Mutating a nanobody against a DUF3455 domain-containing protein

The surface that the nanobody covered on this Gluconobacter DUF3455 domain-containing protein was made mostly of beta strands, with a few adjoining loops. It offered a hydrophobic patch of alanine, valine and isoleucine, bordered by glutamates and arginines. All structures and binding effects described here were predicted by evaluating computer-built interfaces, and none was measured.

Target sequence: MRRGSQNPCLTMKLWPRYNKAFMIVCRMVPLCHIFRHSFLICCLYSVGISHSKAEILTNFRSKPLILHAQGQQIYTCLPLITGGLKWTLTEPAAELFYEGEYVGVHIRGPRWTLSDGSSIYARLISTKNSANPDNISQLHMKSVPEHRRGTFREVQYVDRINTVGGMLSGKCAKKNLILGIPYQADYKFTYK

Starting nanobody sequence: QVQLQESGGGLVQAGGSLRLSCAVSGSGFTILLVDWYRQAPGKQRELVASLLRSGSTNYADSVKGRFTITRDNAKNTVYLQMNSLKPEDTAVYYCHAFVRFLGAGGQIRTYWGQGTQVTVSS

Structure prediction before any mutation:
């Protein structure tokens, strides 16, 4: 009295292994080269919304990179040589976005540092006042060649444009008070 | 309510090692970046090392290969391991944190520690 067939159960052992992983992968994989390419392309599109941001940052070549900044201009109440205390801009403190997705930070230096480790410093060349006095000026800056890394390696100019908010001026009451004034801007990174 | 406390400075002979710690106290925030700066007498404060939330690091050329910045997320502490120390590394070392608060519209703030002295004798 032997059920040597183990009958469908033996084939079912092989089936469950093939069926579960096989149903998902093999039904999509039997056309391996083409379907794998198409599936990889579809997966890259689905994951690509998150992953494409990193790829875009690493593959900039010919067009200006524009990052949106949202954060604060940090002011400190500091003494003037002429006497008294004045609100003095001491540093930016902003997050950077590419197409709405967080990609890095903008802090003192001034420095832009991306999540992939890319970084750049710039020095001021010229300013242009914004038409609205509540908005910080537009800036034209030159990159610091020895401090460019990653995505920024070939960037020559950094421009602050489309500025909103961030202005604080005038006398202040207490030395070393710190205020962050909300601002937004676009930073345009121009390649050679 | 965010405070930075440096420790681990001191006197060491050239060729020696020190590990600086920057403990970040408080809650309700995410640390986006921690920097170590140093300032020698009569010099401007300079960036030494950077650690982003992503784990990416940057170093000044003068310390590359000798200094390593790391963090312990469980302790909210950032370390600067300083090896092969030189007299030129003598300075006050400051940690600087860039944080985002979880509430109140996700405000962004920066904080400095008080500094810790590192002295490297020949």
């Amino acid at each position: 009295m032997r059920r040597g067939s183990q009958n469908p159960c033996l084939t079912m052992k092989l089936w469950p292994r093939y069926n579960k992983a096989f149903m998902i992968v093999c039904r999509m994989v039997p056309l391996c080269h083409i379907f794998r390419h198409s599936f990889l392309i579809c997966c890259l599109y689905s994951v690509g919304i998150s992953h494409s941001k990193a790829e875009i940052l690493t593959n900039f070549r010919s067009k200006p990179l524009i990052l949106h900044a949202q954060g604060q201009q940090i002011y400190t109440c500091l003494p003037l040589i002429t006497g008294g205390l004045k609100w003095t801009l001491t540093e930016p403190a902003a997050e950077l976005f590419y197409e709405g997705e967080y990609v890095g930070v903008h802090i003192r230096g001034p420095r832009w540092t991306l999540s992939d480790g890319s970084s750049i410093y710039a020095r001021l060349i010229s300013t242009k006042n914004s038409a609205n006095p509540d908005n910080i000026s537009q800036l034209h800056m030159k990159s610091v060649p020895e401090h460019r890394r990653g995505t920024f390696r070939e960037v020559q100019y950094v421009d602050r444009i489309n500025t909103v908010g961030g202005m604080l001026s005038g006398k202040c009451a207490k030395k070393n008070l710190i205020l962050g004034i909300p601002y937004q801007a676009d930073y345009k990174f121009t390649y050679k | 309510q965010v405070q930075l406390q440096e420790s681990g400075g001191g006197l060491v002979q050239a060729g020696g090692s020190l590990r600086l710690s920057c403990a970040v106290s408080g809650s309700g925030f995410t640390i986006l970046l921690v920097d170590w700066y140093r300032q020698a007498p009569g010099k401007q404060r300079e960036l030494v090392a950077s650690l982003l939330r992503s784990g990416s690091t940057n170093y000044a050329d003068s310390v590359k290969g000798r200094f390593t910045i790391t963090r312990d997320n469980a302790k909210n502490t950032v370390y600067l391991q300083m090896n092969s120390l030189k007299p030129e590394d003598t300075a006050v070392y400051y940690c600087h944190a860039f944080v985002r608060f979880l509430g109140a519209g996700g405000q962004i703030r920066t904080y400095w520690g008080q500094g810790t002295q590192v002295t490297v004798s020949s």

Residues were numbered sequentially along each chain, without an antibody numbering scheme. Each variant was made from, and compared with, the best design up to that point, called the baseline.

The mutation R100H, in CDR3, made the modelled interface deteriorate sharply. The binder's Arg100 had lain against the target's Glu95 and formed a salt bridge with it, whereas the histidine variant could not be placed with confidence. Histidine is shorter and mostly uncharged, so it probably could not sustain that pairing.

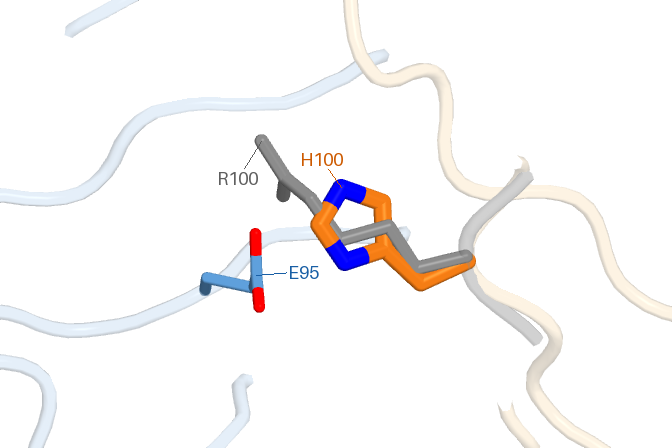
R100H beside the target's Glu95, with the old side chain in gray, the new one in orange and the target in blue. These views use one predicted model apiece and draw its polar contacts as dashes; the text counts only contacts that most of the models share.

Pairing L33T in CDR1 with T110S in CDR3 had a strongly negative predicted effect. The binder's Leu33 had only grazed the target's Val105, Ile107 and Arg111, while its Thr110 rested on the target's Glu91 and hydrogen-bonded to it. No reliable binding geometry emerged. Both replacements removed nonpolar bulk, and either could have been responsible.

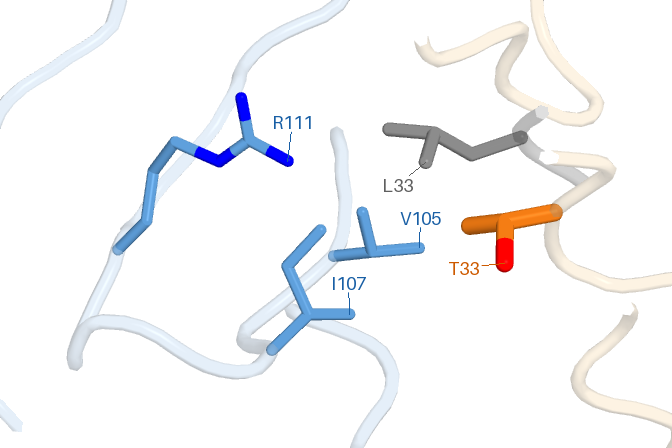
L33T near the target's Val105, Ile107 and Arg111.

With H96Y, in CDR3, the modelled interface improved. Histidine had made only faint contact with the target's Glu91 and Arg108, but tyrosine hydrogen-bonded to the first and packed against the second. Its longer reach seemed to let one neutral side chain serve two oppositely charged neighbors. This variant became the baseline.

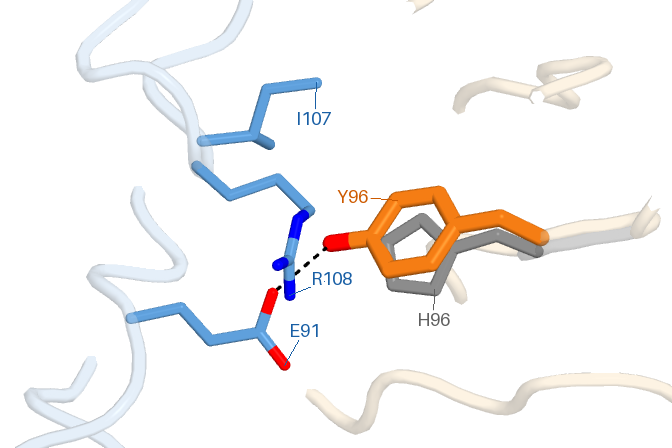
H96Y with the target's Glu91, Ile107 and Arg108.

A variant carrying N58S in CDR2 and Y96E was predicted to bind worse. The binder's Asn58 had hydrogen-bonded to the target's Arg149, while serine merely brushed the target's Gly117. The new glutamate formed a salt bridge with the target's Arg108 but sat close to the like-charged Glu91. Repulsion may have offset the gain, although contacts also shifted elsewhere.

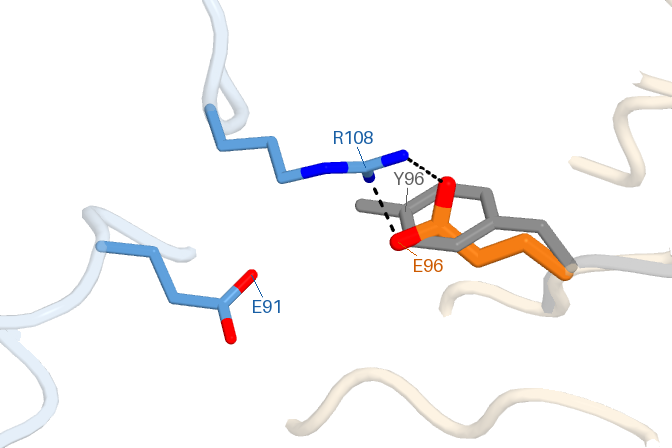
Y96E with the target's Glu91 and Arg108.

Combining R53V in CDR2 with Y96K gave a much poorer predicted binder, whose position on the target was uncertain. The binder's Arg53 had scarcely reached the target's Tyr102, so giving up the tyrosine's contacts with the target's Glu91 and Arg108 was the likelier cause, though the pair was not separated.

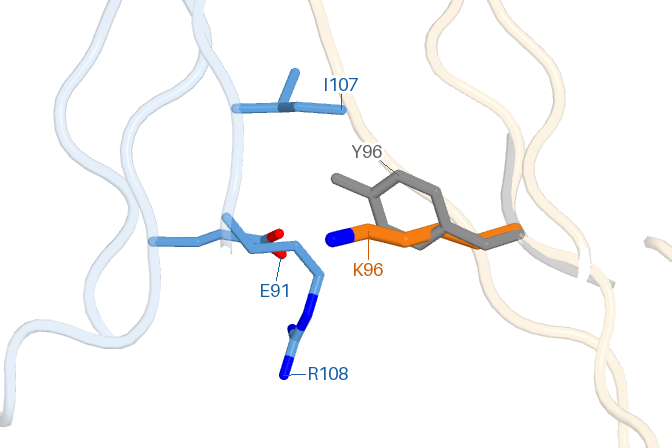
Y96K near the target's Glu91, Ile107 and Arg108.

The CDR2 double mutant S54R and S56G underperformed in silico. Both serines had hydrogen-bonded to the target backbone at Ser115, and the binder's Ser56 also to that of Gly117. Arginine instead leaned on the target's Tyr102, glycine hardly met Ser115, and the binder's Leu32 lost its contact with the target's Val105. The loop may have lost its close fit around Ser115.

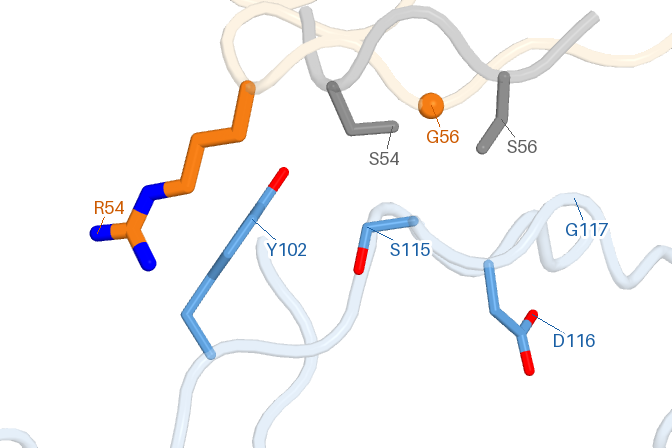
S54R and S56G near the target's Tyr102, Ser115 and Gly117.

For L33Y, the predicted effect was strongly negative. The binder's Leu33 had packed against the target's Ile107 in the baseline, and with tyrosine no trustworthy complex was obtained. A rigid ring with a polar tip was probably a poor match for this hydrophobic spot.

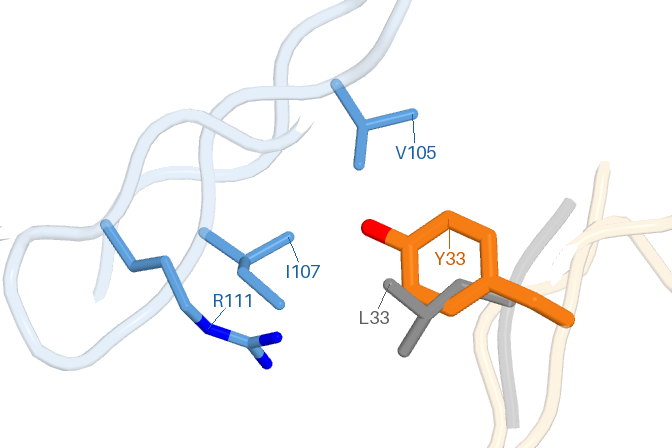
L33Y near the target's Val105, Ile107 and Arg111.

Together, S56T and Y96R were predicted to make binding much worse. Threonine kept the serine's hydrogen bond to the target's Ser115 backbone but not the one to Gly117. Arginine formed a salt bridge with the target's Glu91, yet the tyrosine's packing on the target's Arg108 vanished, as did the bond from the binder's Thr110 to Glu91. A new salt bridge did not guarantee a better prediction.

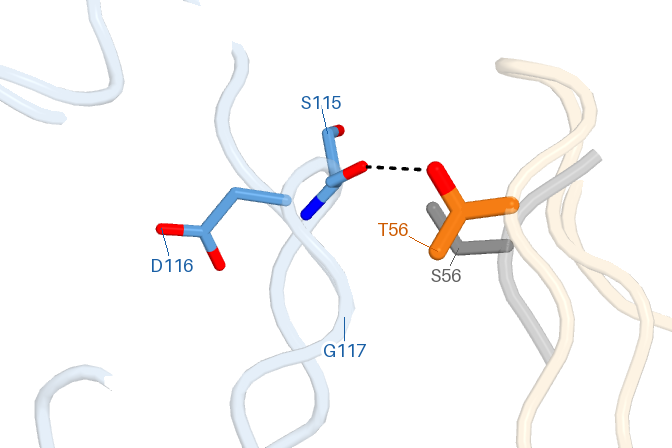
S56T beside the target's Ser115, Asp116 and Gly117.

The modelled interface deteriorated when Y96H was combined with A104P in CDR3. The restored histidine lay against the target's Ile107 and Arg108 but lacked the tyrosine's hydrogen bond to Glu91. Neither residue at binder position 104 touched the target consistently. The result agreed with the earlier preference for tyrosine, though proline may also have altered the loop.

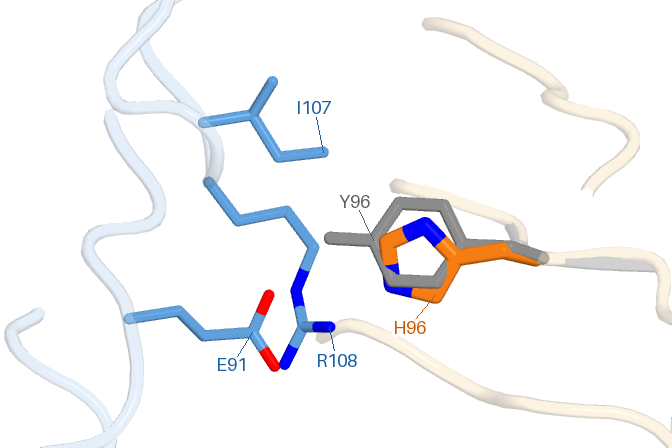
Y96H with the target's Glu91, Ile107 and Arg108.

S56A in CDR2 together with F98M in CDR3 outperformed the baseline in silico by a wide margin. Alanine gave up the serine's hydrogen bonds to the target backbone and simply packed against Ser115. Methionine covered the same target residues as phenylalanine had: Ala93, Ala94, Val105 and Ile107. Its flexible chain may have fitted that patch more comfortably, but the contacts did not explain the gain or show which mutation produced it. Both were carried into the new baseline.

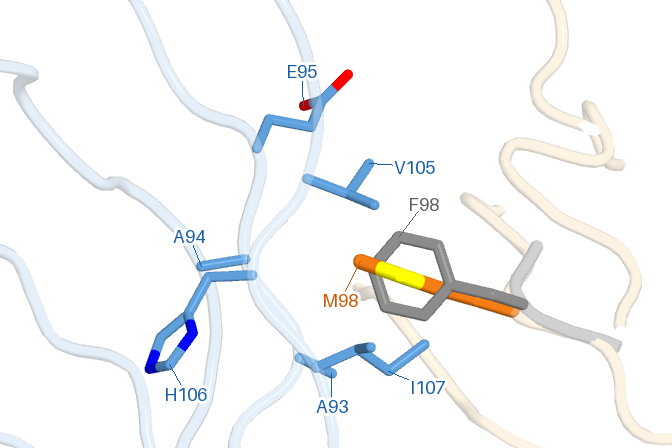
F98M against the target's Ala93, Ala94, Val105 and Ile107.

The variant with D35N in CDR1 and S54N was a poorer predicted binder. Asparagine at binder position 54 preserved the serine's contacts with the target's Ser115. At position 35, however, the salt bridge to the target's Arg111 gave way to a slight touch on Ile107. The binder's Tyr37 and Ser50 also lost hydrogen bonds to Arg111, and its Asp61 lost a salt bridge to the target's Arg149, although its Arg53 gained one with the target's Glu95. Removing the charge that held Arg111 was the more plausible cause.

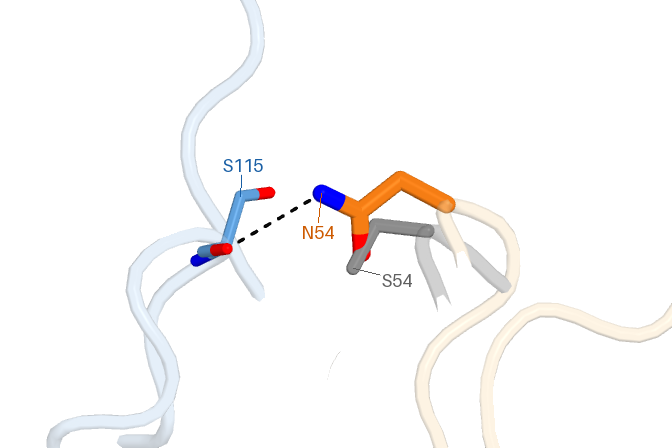
S54N beside the target's Ser115.

With R100Y and L102F, both in CDR3, the modelled interface deteriorated greatly. Tyrosine made no lasting target contact, so the arginine's packing and salt bridge with the target's Glu95 were gone. Binder position 102 had no stable contact before or after. As with R100H, the loss of the arginine appeared to matter most.

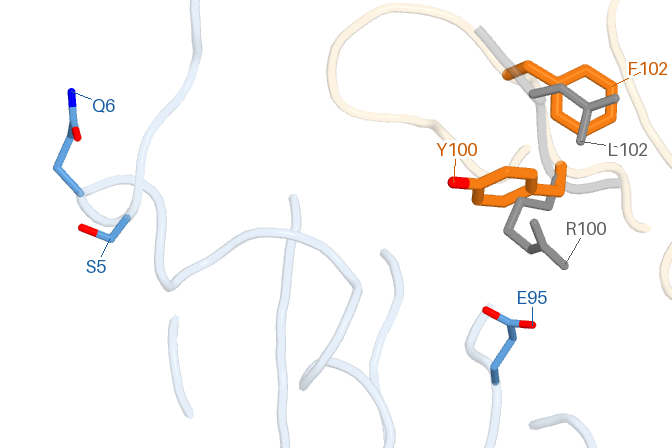
R100Y and L102F, shown with the target's Ser5, Gln6 and Glu95.

L102Q left predicted binding about the same. Neither leucine nor glutamine engaged the target steadily, and a hydrogen bond between the binder's Tyr37 and the target's Arg111 disappeared without evident cost. The baseline was retained.

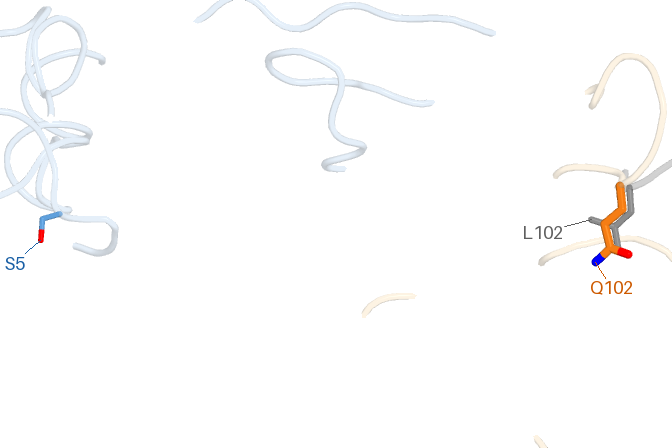
L102Q, shown with the target's Ser5.

The predicted effect of L102Y was essentially neutral as well. Like the leucine, this binder tyrosine found no regular partner on the target, suggesting that the position lay outside the working interface. Leucine stayed in the baseline.

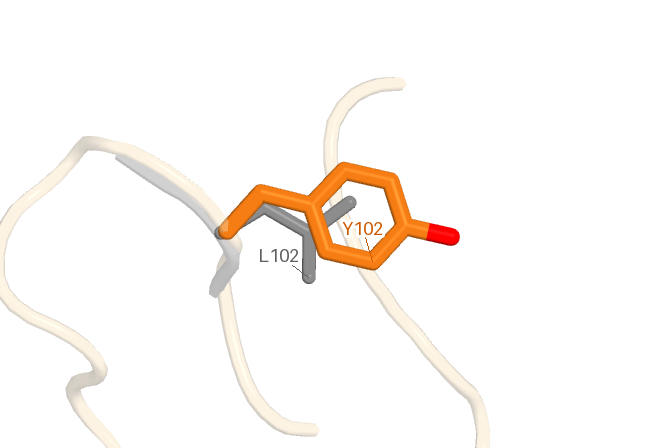
L102Y, with no target residue near enough to be drawn.

A variant joining R53D in CDR2 with I108R in CDR3 was predicted to bind better. Where the binder's Arg53 had only skimmed the target's Tyr102, aspartate packed against it and formed a hydrogen bond. At binder position 108, isoleucine had rested on the target's Ala93, Ala94 and Glu95. Arginine kept the Ala93 contact and a backbone hydrogen bond to the target's Gln72, reached Gly71 and Gln70, and added a salt bridge to Glu95. Each mutation brought a polar interaction, so neither could take sole credit, and both entered the baseline.

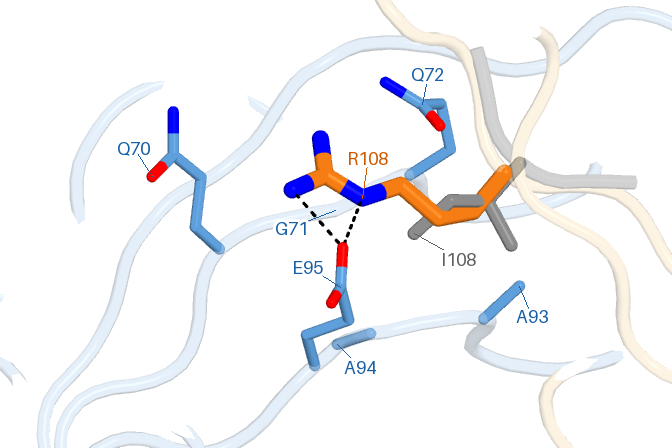
I108R among the target's Gln70, Gly71, Gln72, Ala93 and Glu95.

L33D with T110A underperformed severely in silico, and the complex could not be modelled with confidence. Aspartate put a charge where the binder's Leu33 had packed against the target's Val105 and Ile107, while alanine lacked the hydroxyl with which the binder's Thr110 could bond to the target's Glu91. Either change could have been damaging.

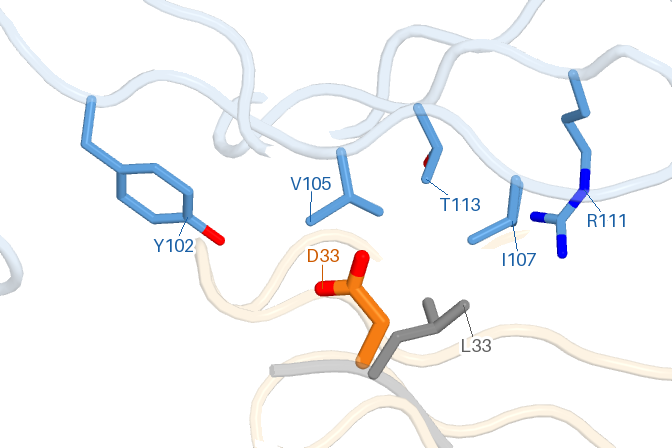
L33D near the target's Val105, Ile107 and Arg111.

On its own, T110R produced a far poorer predicted binder. Threonine had packed against the target's Glu91 and hydrogen-bonded to it, but the arginine variant settled into no dependable arrangement. Although the charges were complementary, the site probably needed the particular compact shape of threonine.

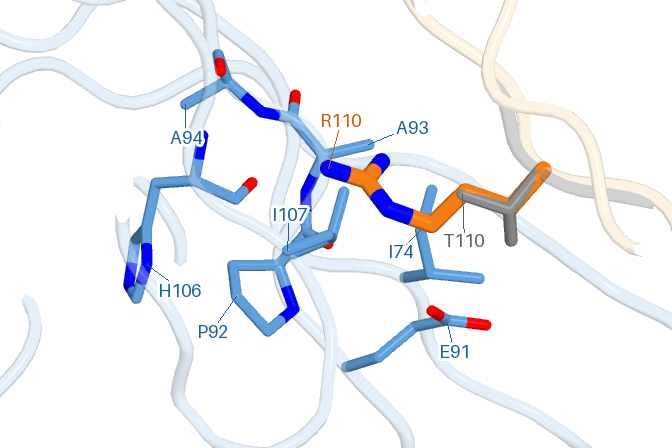
T110R near the target's Ile74, Glu91, Ala93 and Ile107.

The best design overall carried R53D, S56A, H96Y, F98M and I108R. It was predicted to bind far better than the starting nanobody, and its interface was modelled with confidence.

Final nanobody sequence: QVQLQESGGGLVQAGGSLRLSCAVSGSGFTILLVDWYRQAPGKQRELVASLLDSGATNYADSVKGRFTITRDNAKNTVYLQMNSLKPEDTAVYYCYAMVRFLGAGGQRRTYWGQGTQVTVSS

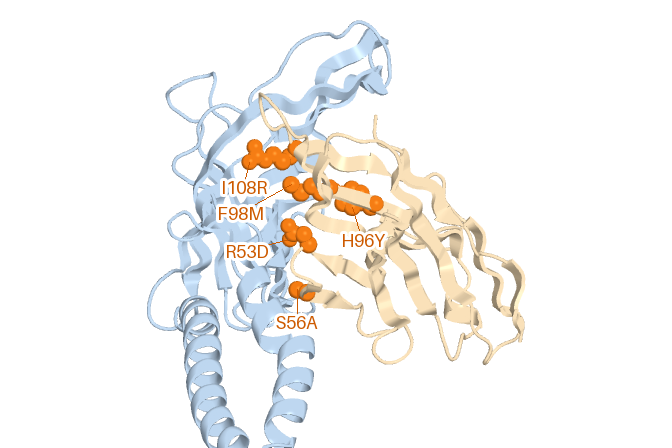
The final complex, with the target in pale blue, the binder in pale orange and the mutated side chains as orange spheres.

For this target, the predictions favored a nonpolar center with well-matched polar partners around it. The target's Ala93, Ala94, Val105 and Ile107 were best covered by the binder's Met98 and Leu33. The target's Glu95 called for long, positive side chains, above all the binder's Arg100, joined by arginine at position 108. The target's Glu91 suited neutral hydroxyl groups from the binder's Thr110 and Tyr96, whose ring also lay against the target's Arg108, and the target's Arg111 was paired with the binder's Asp35. In CDR2, the favored design placed small residues, Ser54 and Ala56, by the target's Ser115, and Asp53 by the target's Tyr102.

The predictions argued against replacing the binder's Arg100, Leu33 or Thr110, neutralizing its Asp35, or putting either charge at its position 96, while binder position 102 offered little to gain. Several of these preferences rested on paired mutations, which made them less certain than those from single changes.